# Tuning a nanobody against a Colwellia Hpt domain

A lone histidine offers the only aromatic ring on a mostly helical patch of the target, an Hpt domain-containing protein from an unclassified Colwellia. The binder is a 112-residue nanobody. All structures and outcomes here are computed by a model, and none has been tested experimentally.

Target sequence: MEELIDQSIIKQMTTDLGQETCFRLVQLFIDEMTDLHSKLNSAFNSENTNAIGDITHIIKNSAALYGAMQLSDKATEINNRLTIFNQPLVSSDNIILSLMANTLLQYNDKYN

Starting nanobody: EVQLVESGGGLVQAGGSLRLSCVASGIDISGSFMAWYRQPPGNERDWVATILADTTSYADSVKGRFTVSRDNAKNTLYLQMNSLEPEDTATYYCWDRKNDIWGQGTLVTVSS

Computed backbone of the complex, before any changes:
């Protein structure tokens, strides 16, 4: 299984904030991203480009903060294409949904 | 009230198969972040498998032998267990992440 978490970022959070606080923040991250996964899936199903732009903006920043760099990079790619380059969705963009799910399952396994 | 009820456990010979069910009431588990855990006699609870939407992940000890699935119409999570080994003997629990709710567990005993 490919590693989707930069664990050095979580280790630094633990050093800076303590184990209990870091654990709580990781749980909040998992819960927030799970909610966004559901909303993003719905936005893809309805071809709601504005919602996809808004959601990927949140994902790129939050994922980077917690060390989910592959997810952050994919969200950035989609968000830039939609908002900066004004180009349409491509069929492979919905791969972000499985990337999100795999990423969140790894956080749950390692930090729950 | 939100409730998860596991069933399908029992006594089975090594090499055999069982399918566990986790019926949810009070919540819709379609697409939800859910997992199976197990507690061997006298031991701590161990992670077995996780599902979010259609994405699944498995502990190394069960990979290739166990399959988690969900039937949205029946609001039921399943764990198909094949090629059972005595080390799989445990009480199996399903877990819903959003509500932090556990079932009562169902006992699986694998004999030599």
């Amino acid at each position: 299984m490919e590693e989707l978490i930069d664990q050095s970022i979580i280790k630094q959070m633990t050093t800076d904030l303590g184990q209990e606080t870091c654990f709580r923040l990781v749980q909040l991250f998992i819960d927030e991203m799970t909610d966004l996964h559901s909303k993003l899936n719905s936005a893809f199903n309805s071809e709601n480009t504005n919602a996809i732009g808004d959601i990927t903006h949140i994902i790129k920043n939050s994922a980077a903060l917690y060390g989910a760099m592959q997810l952050s990079d994919k969200a950035t790619e989609i968000n830039n294409r939609l908002t900066i380059f004004n180009q349409p969705l491509v069929s492979s963009d919905n791969i972000i949904l499985s990337l999100m799910a795999n990423t969140l399952l790894q956080y749950n396994d390692k930090y729950n | 009230e939100v409730q998860l009820v596991e069933s399908g456990g029992g006594l089975v010979q090594a090499g055999g198969s069982l399918r566990l069910s986790c019926v949810a009431s009070g919540i819709d588990i379609s697409g939800s972040f859910m997992a199976w855990y197990r507690q061997p006699p006298g031991n701590e609870r161990d992670w077995v498998a996780t599902i979010l939407a259609d994405t699944t992940s498995y502990a190394d000890s069960v990979k290739g032998r166990f399959t988690v699935s969900r039937d949205n119409a029946k609001n039921t999570l399943y764990l198909q267990m094949n090629s059972l080994e005595p080390e799989d003997t445990a009480t199996y629990y399903c877990w819903d992440r959003k509500n932090d709710i556990w079932g009562q567990g169902t006992l699986v005993t694998v004999s030599s």

Numbering runs sequentially along each chain, without an antibody scheme. Every mutation is in the binder, and each variant is compared with the parent sequence, the best design so far.

## D28T, T50I and L52M

In CDR2, T50 rests on the target's L105, and L52 on its A101 and L104; D28 in CDR1 has no lasting contact. How does replacing all three fare?

The variant ranks better and becomes the parent sequence. The pose shifts: I50 covers the target's A101, N102 and L105, M52 meets its T34, H37 and A101, and T28 stays free. The binder's framework Y37 gains a hydrogen bond to the target's D109, while its W47 moves from D109 to M1 and L105. Greasier isoleucine and flexible methionine plausibly suit this surface, though no mutation can be credited alone.

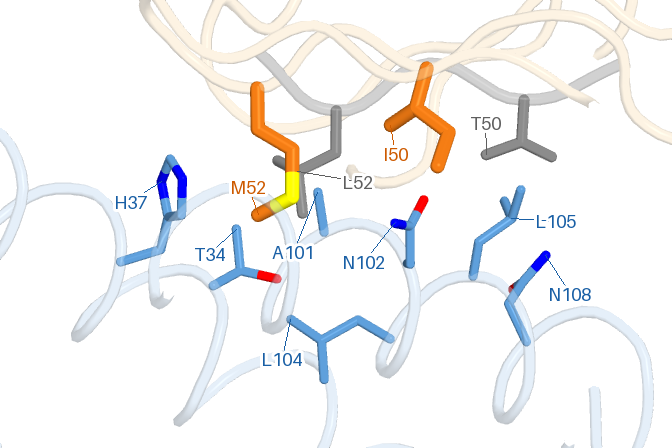
L52M and T50I near the target's H37, A101 and L105, with old side chains gray, new ones orange and target residues blue. The close-ups each come from a single predicted structure, whose polar contacts are dashed; the text goes by what most predictions agree on, which may be fewer bonds.

## T55H and R97E

T55 in CDR2 hydrogen-bonds to the target's H37 and touches its L97 and S98. The binder's R97, in CDR3, forms a salt bridge with the target's D31, lies against I30, and hydrogen-bonds to N108 and to Q27, backbone included. What do histidine and glutamate do here?

They rank far worse, and no reliable pose emerges. Glutamate may repel D31, and histidine may crowd threonine's spot.

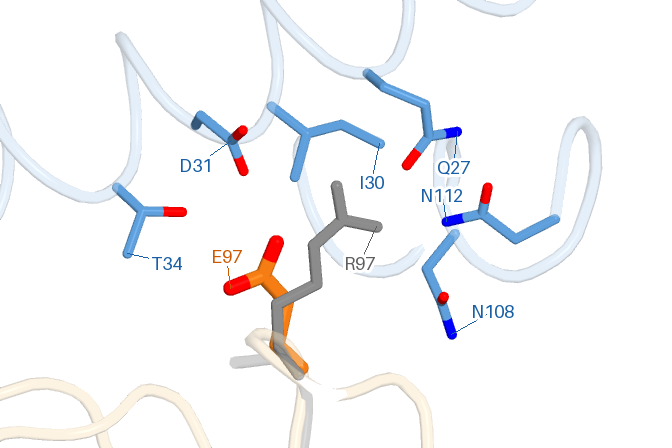
R97E beside the target's Q27, D31 and N108.

## D54L, R97K and D100E

D54 in CDR2 hydrogen-bonds to the target's N41, R97 pairs with its D31, and D100 in CDR3 grazes its N112. What follows when one charge is removed and two are reshaped?

The result is a much poorer predicted binder, with no dependable placement. Leucine's side chain cannot hydrogen-bond, and lysine has fewer donors than arginine; either could matter.

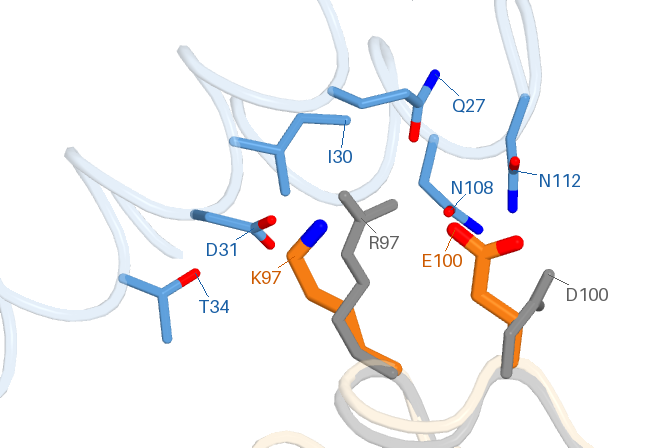
R97K and D100E laid onto the parent's pose, near the target's D31 and N112.

## A53G and R97F

A53 in CDR2 only brushes the target's H37 and N41, while R97 bonds to its Q27, D31 and N108. How do glycine and phenylalanine compare?

The pair is computed to be strongly unfavorable, leaving the pose uncertain. Phenylalanine can make none of arginine's polar bonds, so it is the likelier culprit.

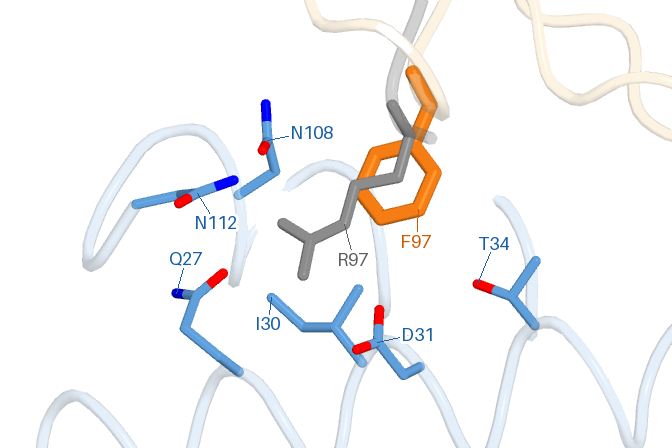
R97F among the target's Q27, I30 and D31.

## F33H and T55I

F33 in CDR1 lies on the target's T34, L104 and L105, and T55 bonds to its H37. What if the first becomes more polar and the second less so?

This is predicted to destabilize the complex greatly, and the model cannot place the binder confidently. Histidine probably suits the leucines less well, and isoleucine lacks threonine's hydroxyl.

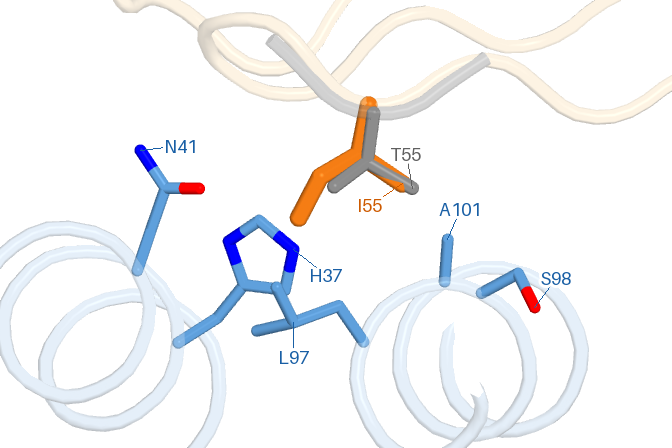
T55I laid onto the parent's pose, by the target's H37, L97 and S98.

## R97E

R97 faces the target's Q27, I30, D31 and N108. What does reversing its charge do without other mutations?

It ranks far worse, with no trustworthy pose. This mutation is therefore enough by itself, presumably because it trades a salt bridge and several hydrogen bonds for a negative charge near D31.

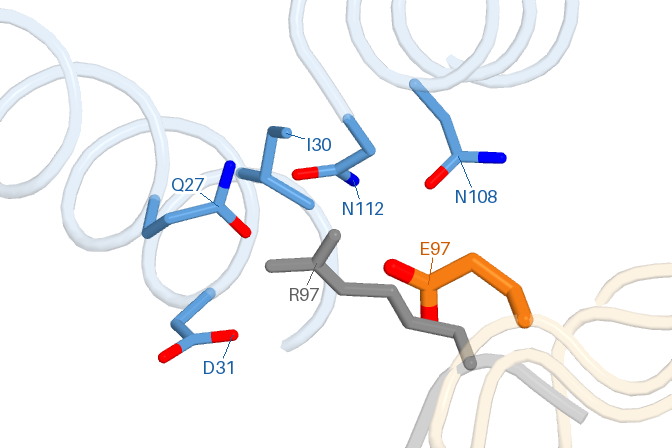
R97E near the target's Q27, D31 and N108.

## F33E and A53S

F33 covers the target's T34, L104 and L105, and A53 skims its H37 and N41. How are two polar replacements received?

The computed effect is highly unfavorable, and no clear pose forms. Burying a carboxylate against leucines is usually costly, which points to F33E without excluding A53S.

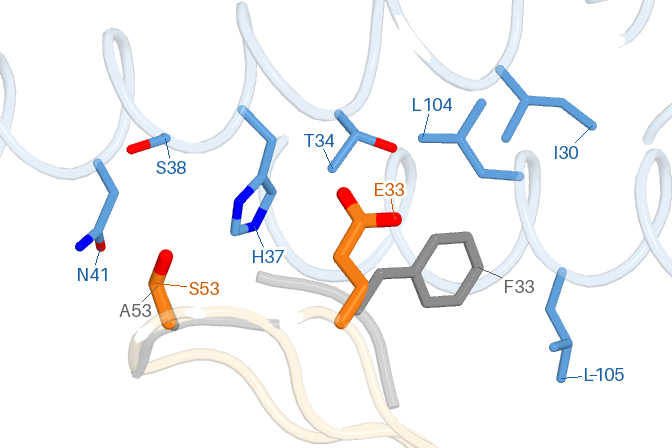
F33E and A53S laid onto the parent's pose, near the target's H37, L104 and L105.

## F33H, A35F and M52Y

F33 sits on the target's T34, L104 and L105, its CDR1 neighbor A35 just reaches L105, and M52 meets T34, H37 and A101. What do three new rings bring?

They give a far poorer predicted binder whose position is unresolved. The two bulkier residues may not fit, and histidine again weakens a nonpolar surface.

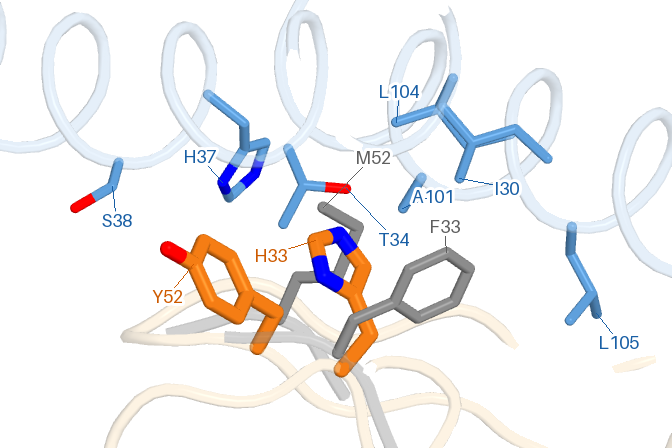
F33H and M52Y laid onto the parent's pose, by the target's T34, H37 and L104.

## I50L, A53V and R97K

I50 spans the target's A101, N102 and L105, A53 brushes its H37 and N41, and R97 engages its Q27, I30, D31 and N108. How do three conservative swaps rank?

They rank much worse, although a pose is retained. L50 keeps the same partners, V53 touches the target's H37 and S38, and the binder's W95 gains L105. K97, however, merely rests on N108, without the salt bridge or hydrogen bonds. Positive charge alone apparently cannot replace arginine's forked tip.

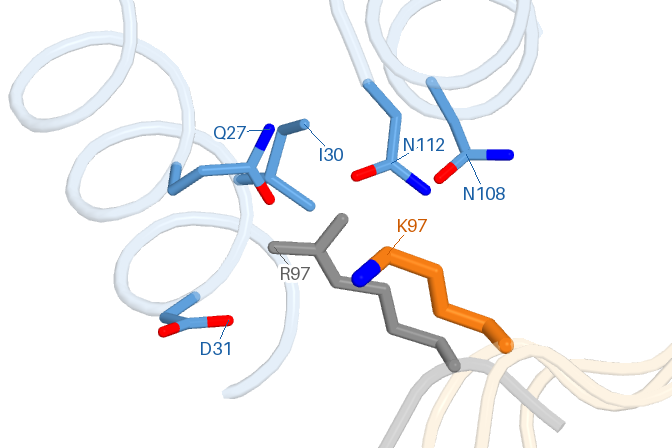
R97K with the target's Q27, D31 and N108.

## F33L and R97G

F33 contacts the target's T34, L104 and L105, and R97 bonds to its Q27, D31 and N108. What happens when both shrink?

Substantial destabilization of the complex is predicted. L33 keeps the leucines but loses T34, G97 hardly reaches N108, and the binder's D54 releases N41. New contacts from the binder's M52 to L104 and W95 to L105 seemingly cannot offset the missing polar bonds.

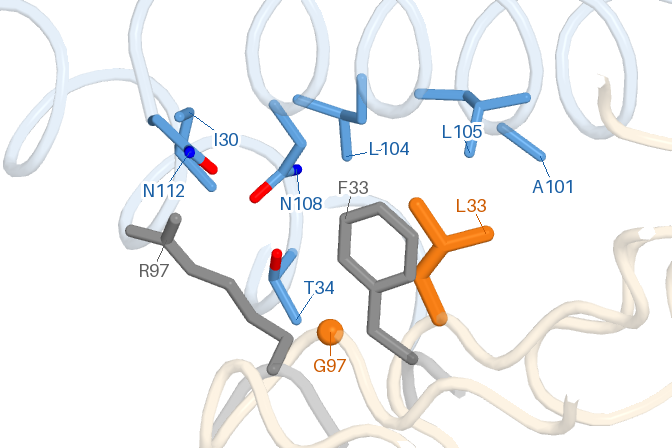
F33L and R97G near the target's L104, L105 and N108.

## A53G and D100N

A53 makes glancing contact with the target's H37 and N41, as D100 does with its N112. What comes of dropping a methyl group and a charge?

The variant is a better predicted binder and takes over as the parent sequence. N100 hydrogen-bonds to N112, while G53 has no persistent contact. The binder's M52 trades T34 for L104, and its W95 gains L105. A neutral amide may suit the target's terminal residue, with its free carboxylate, better than an acid does, but the two mutations are not separated. Glycine's acceptability here also points to R97F in their earlier pairing.

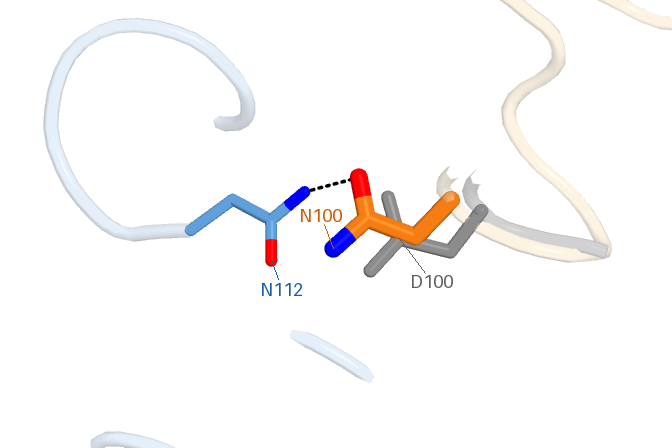
D100N beside the target's N112.

## F33W and T55V

F33 now rests on the target's L104 and L105, and T55 still bonds to its H37. How do a larger ring and threonine's nonpolar look-alike perform?

Together they rank far worse and yield no convincing pose. Tryptophan may be too large, and valine cannot supply a side-chain hydrogen bond.

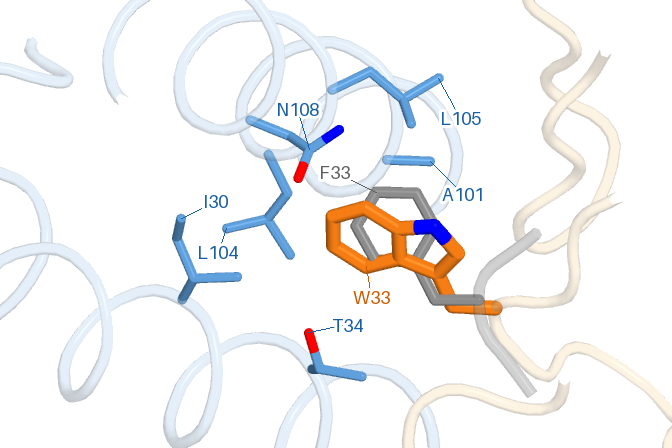
F33W by the target's I30, L104 and L105.

## F33H, I50A and S57Q

F33 and I50 flank the target's L105, and S57 in CDR2 hydrogen-bonds to its N102. What is the effect of mutating all three?

It is computed to be very unfavorable, with the binder's placement in doubt. Histidine and alanine likely strip nonpolar cover from L105, and glutamine may overshoot N102.

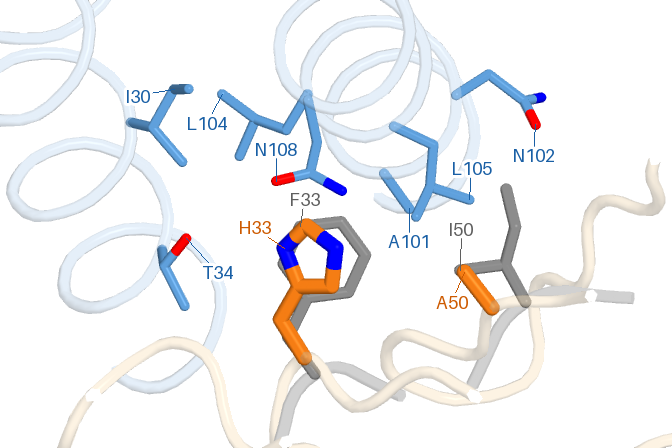
F33H and I50A around the target's A101, L104 and L105.

## T55Q

T55 bonds to the target's H37 while nestling against its L97 and S98. Can another polar residue do the same job?

Glutamine makes a much poorer predicted binder, lacking a credible pose. Since nothing else changes, polarity is evidently insufficient. The spot seems to need both small size and a hydroxyl, a combination that histidine, isoleucine and valine also lack.

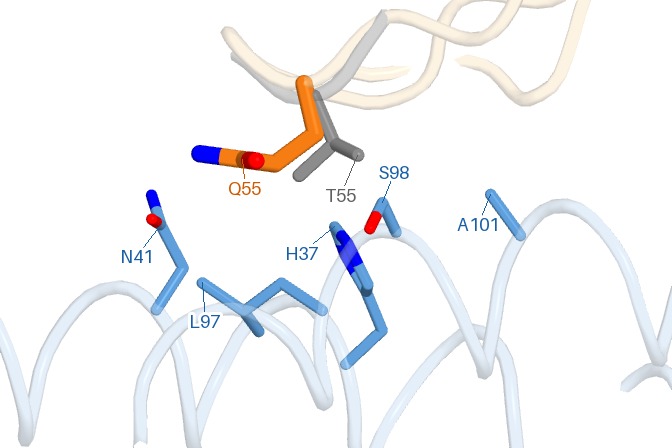
T55Q laid onto the parent's pose, near the target's H37, L97 and S98.

## F33V and T55V

F33 touches the target's L104 and L105, and T55 its H37, L97 and S98. What does valine do at both positions?

The model predicts a greatly destabilized complex and settles on no pose. Reduced packing and a lost hydroxyl could each contribute.

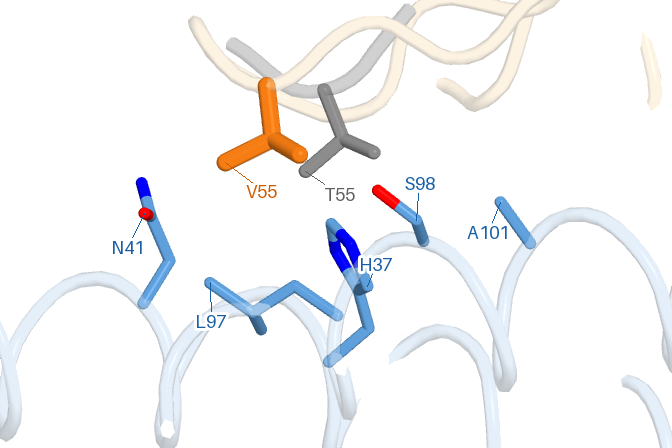
T55V beside the target's H37, L97 and S98.

## F33V

F33 lies across the target's L104 and L105. How does valine fare here when T55 is kept?

It too ranks far worse, without a reliable pose, so this single mutation suffices. Valine is nonpolar but probably too short. Phenylalanine's particular size and flat, greasy face would explain why variants carrying histidine, glutamate, leucine or tryptophan also fall behind.

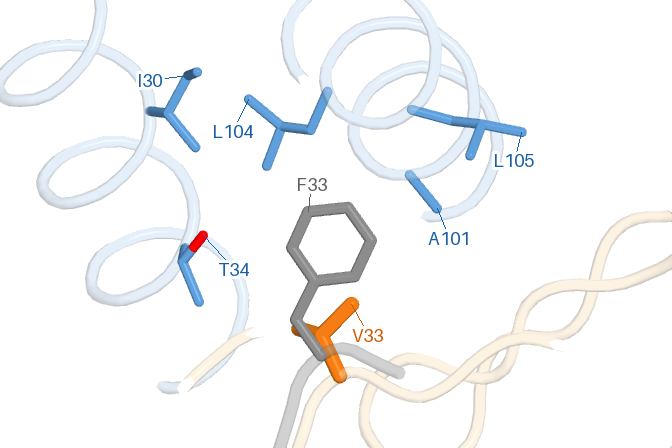
F33V near the target's I30, L104 and L105.

## M52P, D54S and R97F

M52 contacts the target's H37, A101 and L104, D54 bonds to its N41, and R97 to its Q27, D31 and N108. Where do proline, serine and phenylalanine lead?

The combination is computed to be severely unfavorable, and its pose is indeterminate. Losing arginine's bonds could explain this, though proline may also distort CDR2.

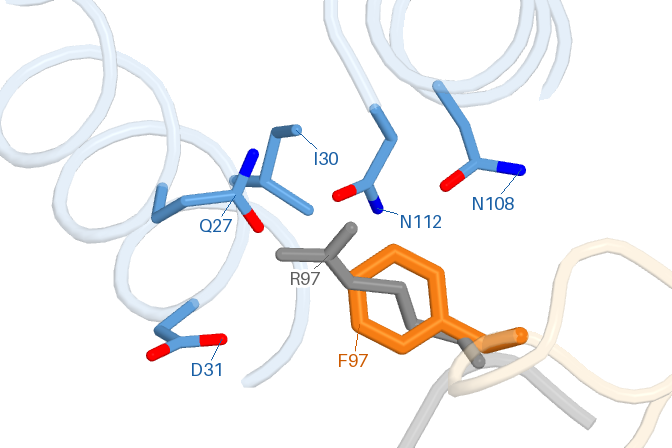
R97F next to the target's Q27, D31 and N108.

## N99G

N99 in CDR3 has no lasting contact with the target. Does removing its side chain matter?

The mutation is predicted to stabilize the complex and is kept. G99 makes no steady contact either, but the binder's F33 gains the target's I30. Glycine may ease the turn of the loop, though the contacts offer no direct explanation.

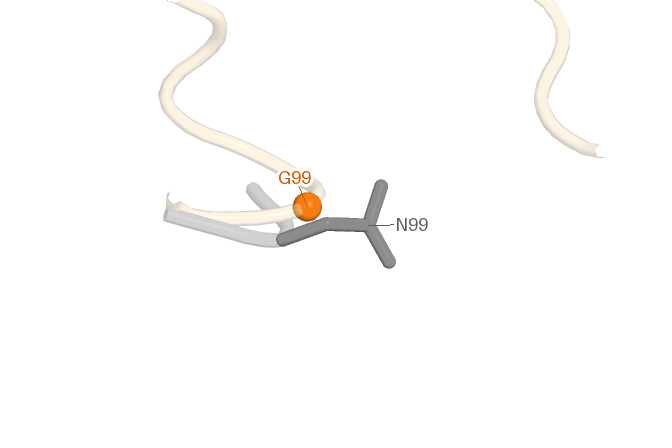
N99G, with no target residue close enough to be drawn.

## What this target wants

The best design carries D28T, T50I, L52M, A53G, N99G and D100N. It ranks far better than the start, and its interface is predicted with confidence.

Final nanobody: EVQLVESGGGLVQAGGSLRLSCVASGITISGSFMAWYRQPPGNERDWVAIIMGDTTSYADSVKGRFTVSRDNAKNTLYLQMNSLEPEDTATYYCWDRKGNIWGQGTLVTVSS

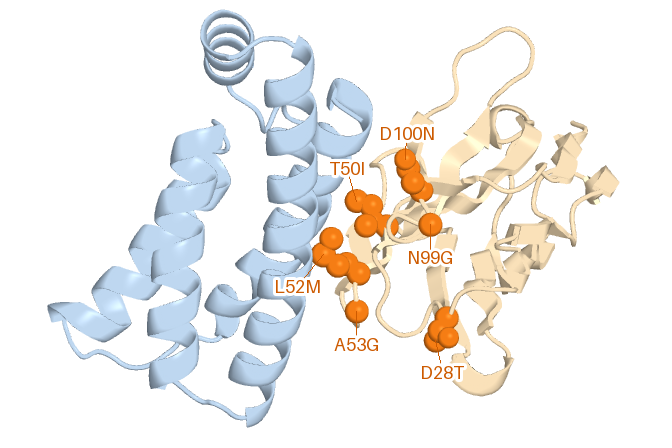
The final complex, with the target pale blue, the binder pale orange and side chains that differ from the start as orange spheres.

The predictions favor nonpolar cover over the target's A101, L104 and L105, supplied by the binder's F33, I50 and M52 and supported by its A35, W47 and W95. Around this core they favor precisely placed polar groups: arginine at binder position 97 for the target's Q27, D31 and N108, and threonine at 55 for its H37. The binder's Y37, S57 and N100 add hydrogen bonds to the target's D109, N102 and N112.

Single mutations give the firmest evidence for keeping the binder's F33, T55 and R97, and for glycine at 99; the other preferences rest on combined mutations or modelled contacts. The predictions argue against resizing or polarizing the ring at 33, lengthening 55 or removing its hydroxyl, and replacing R97, even with lysine.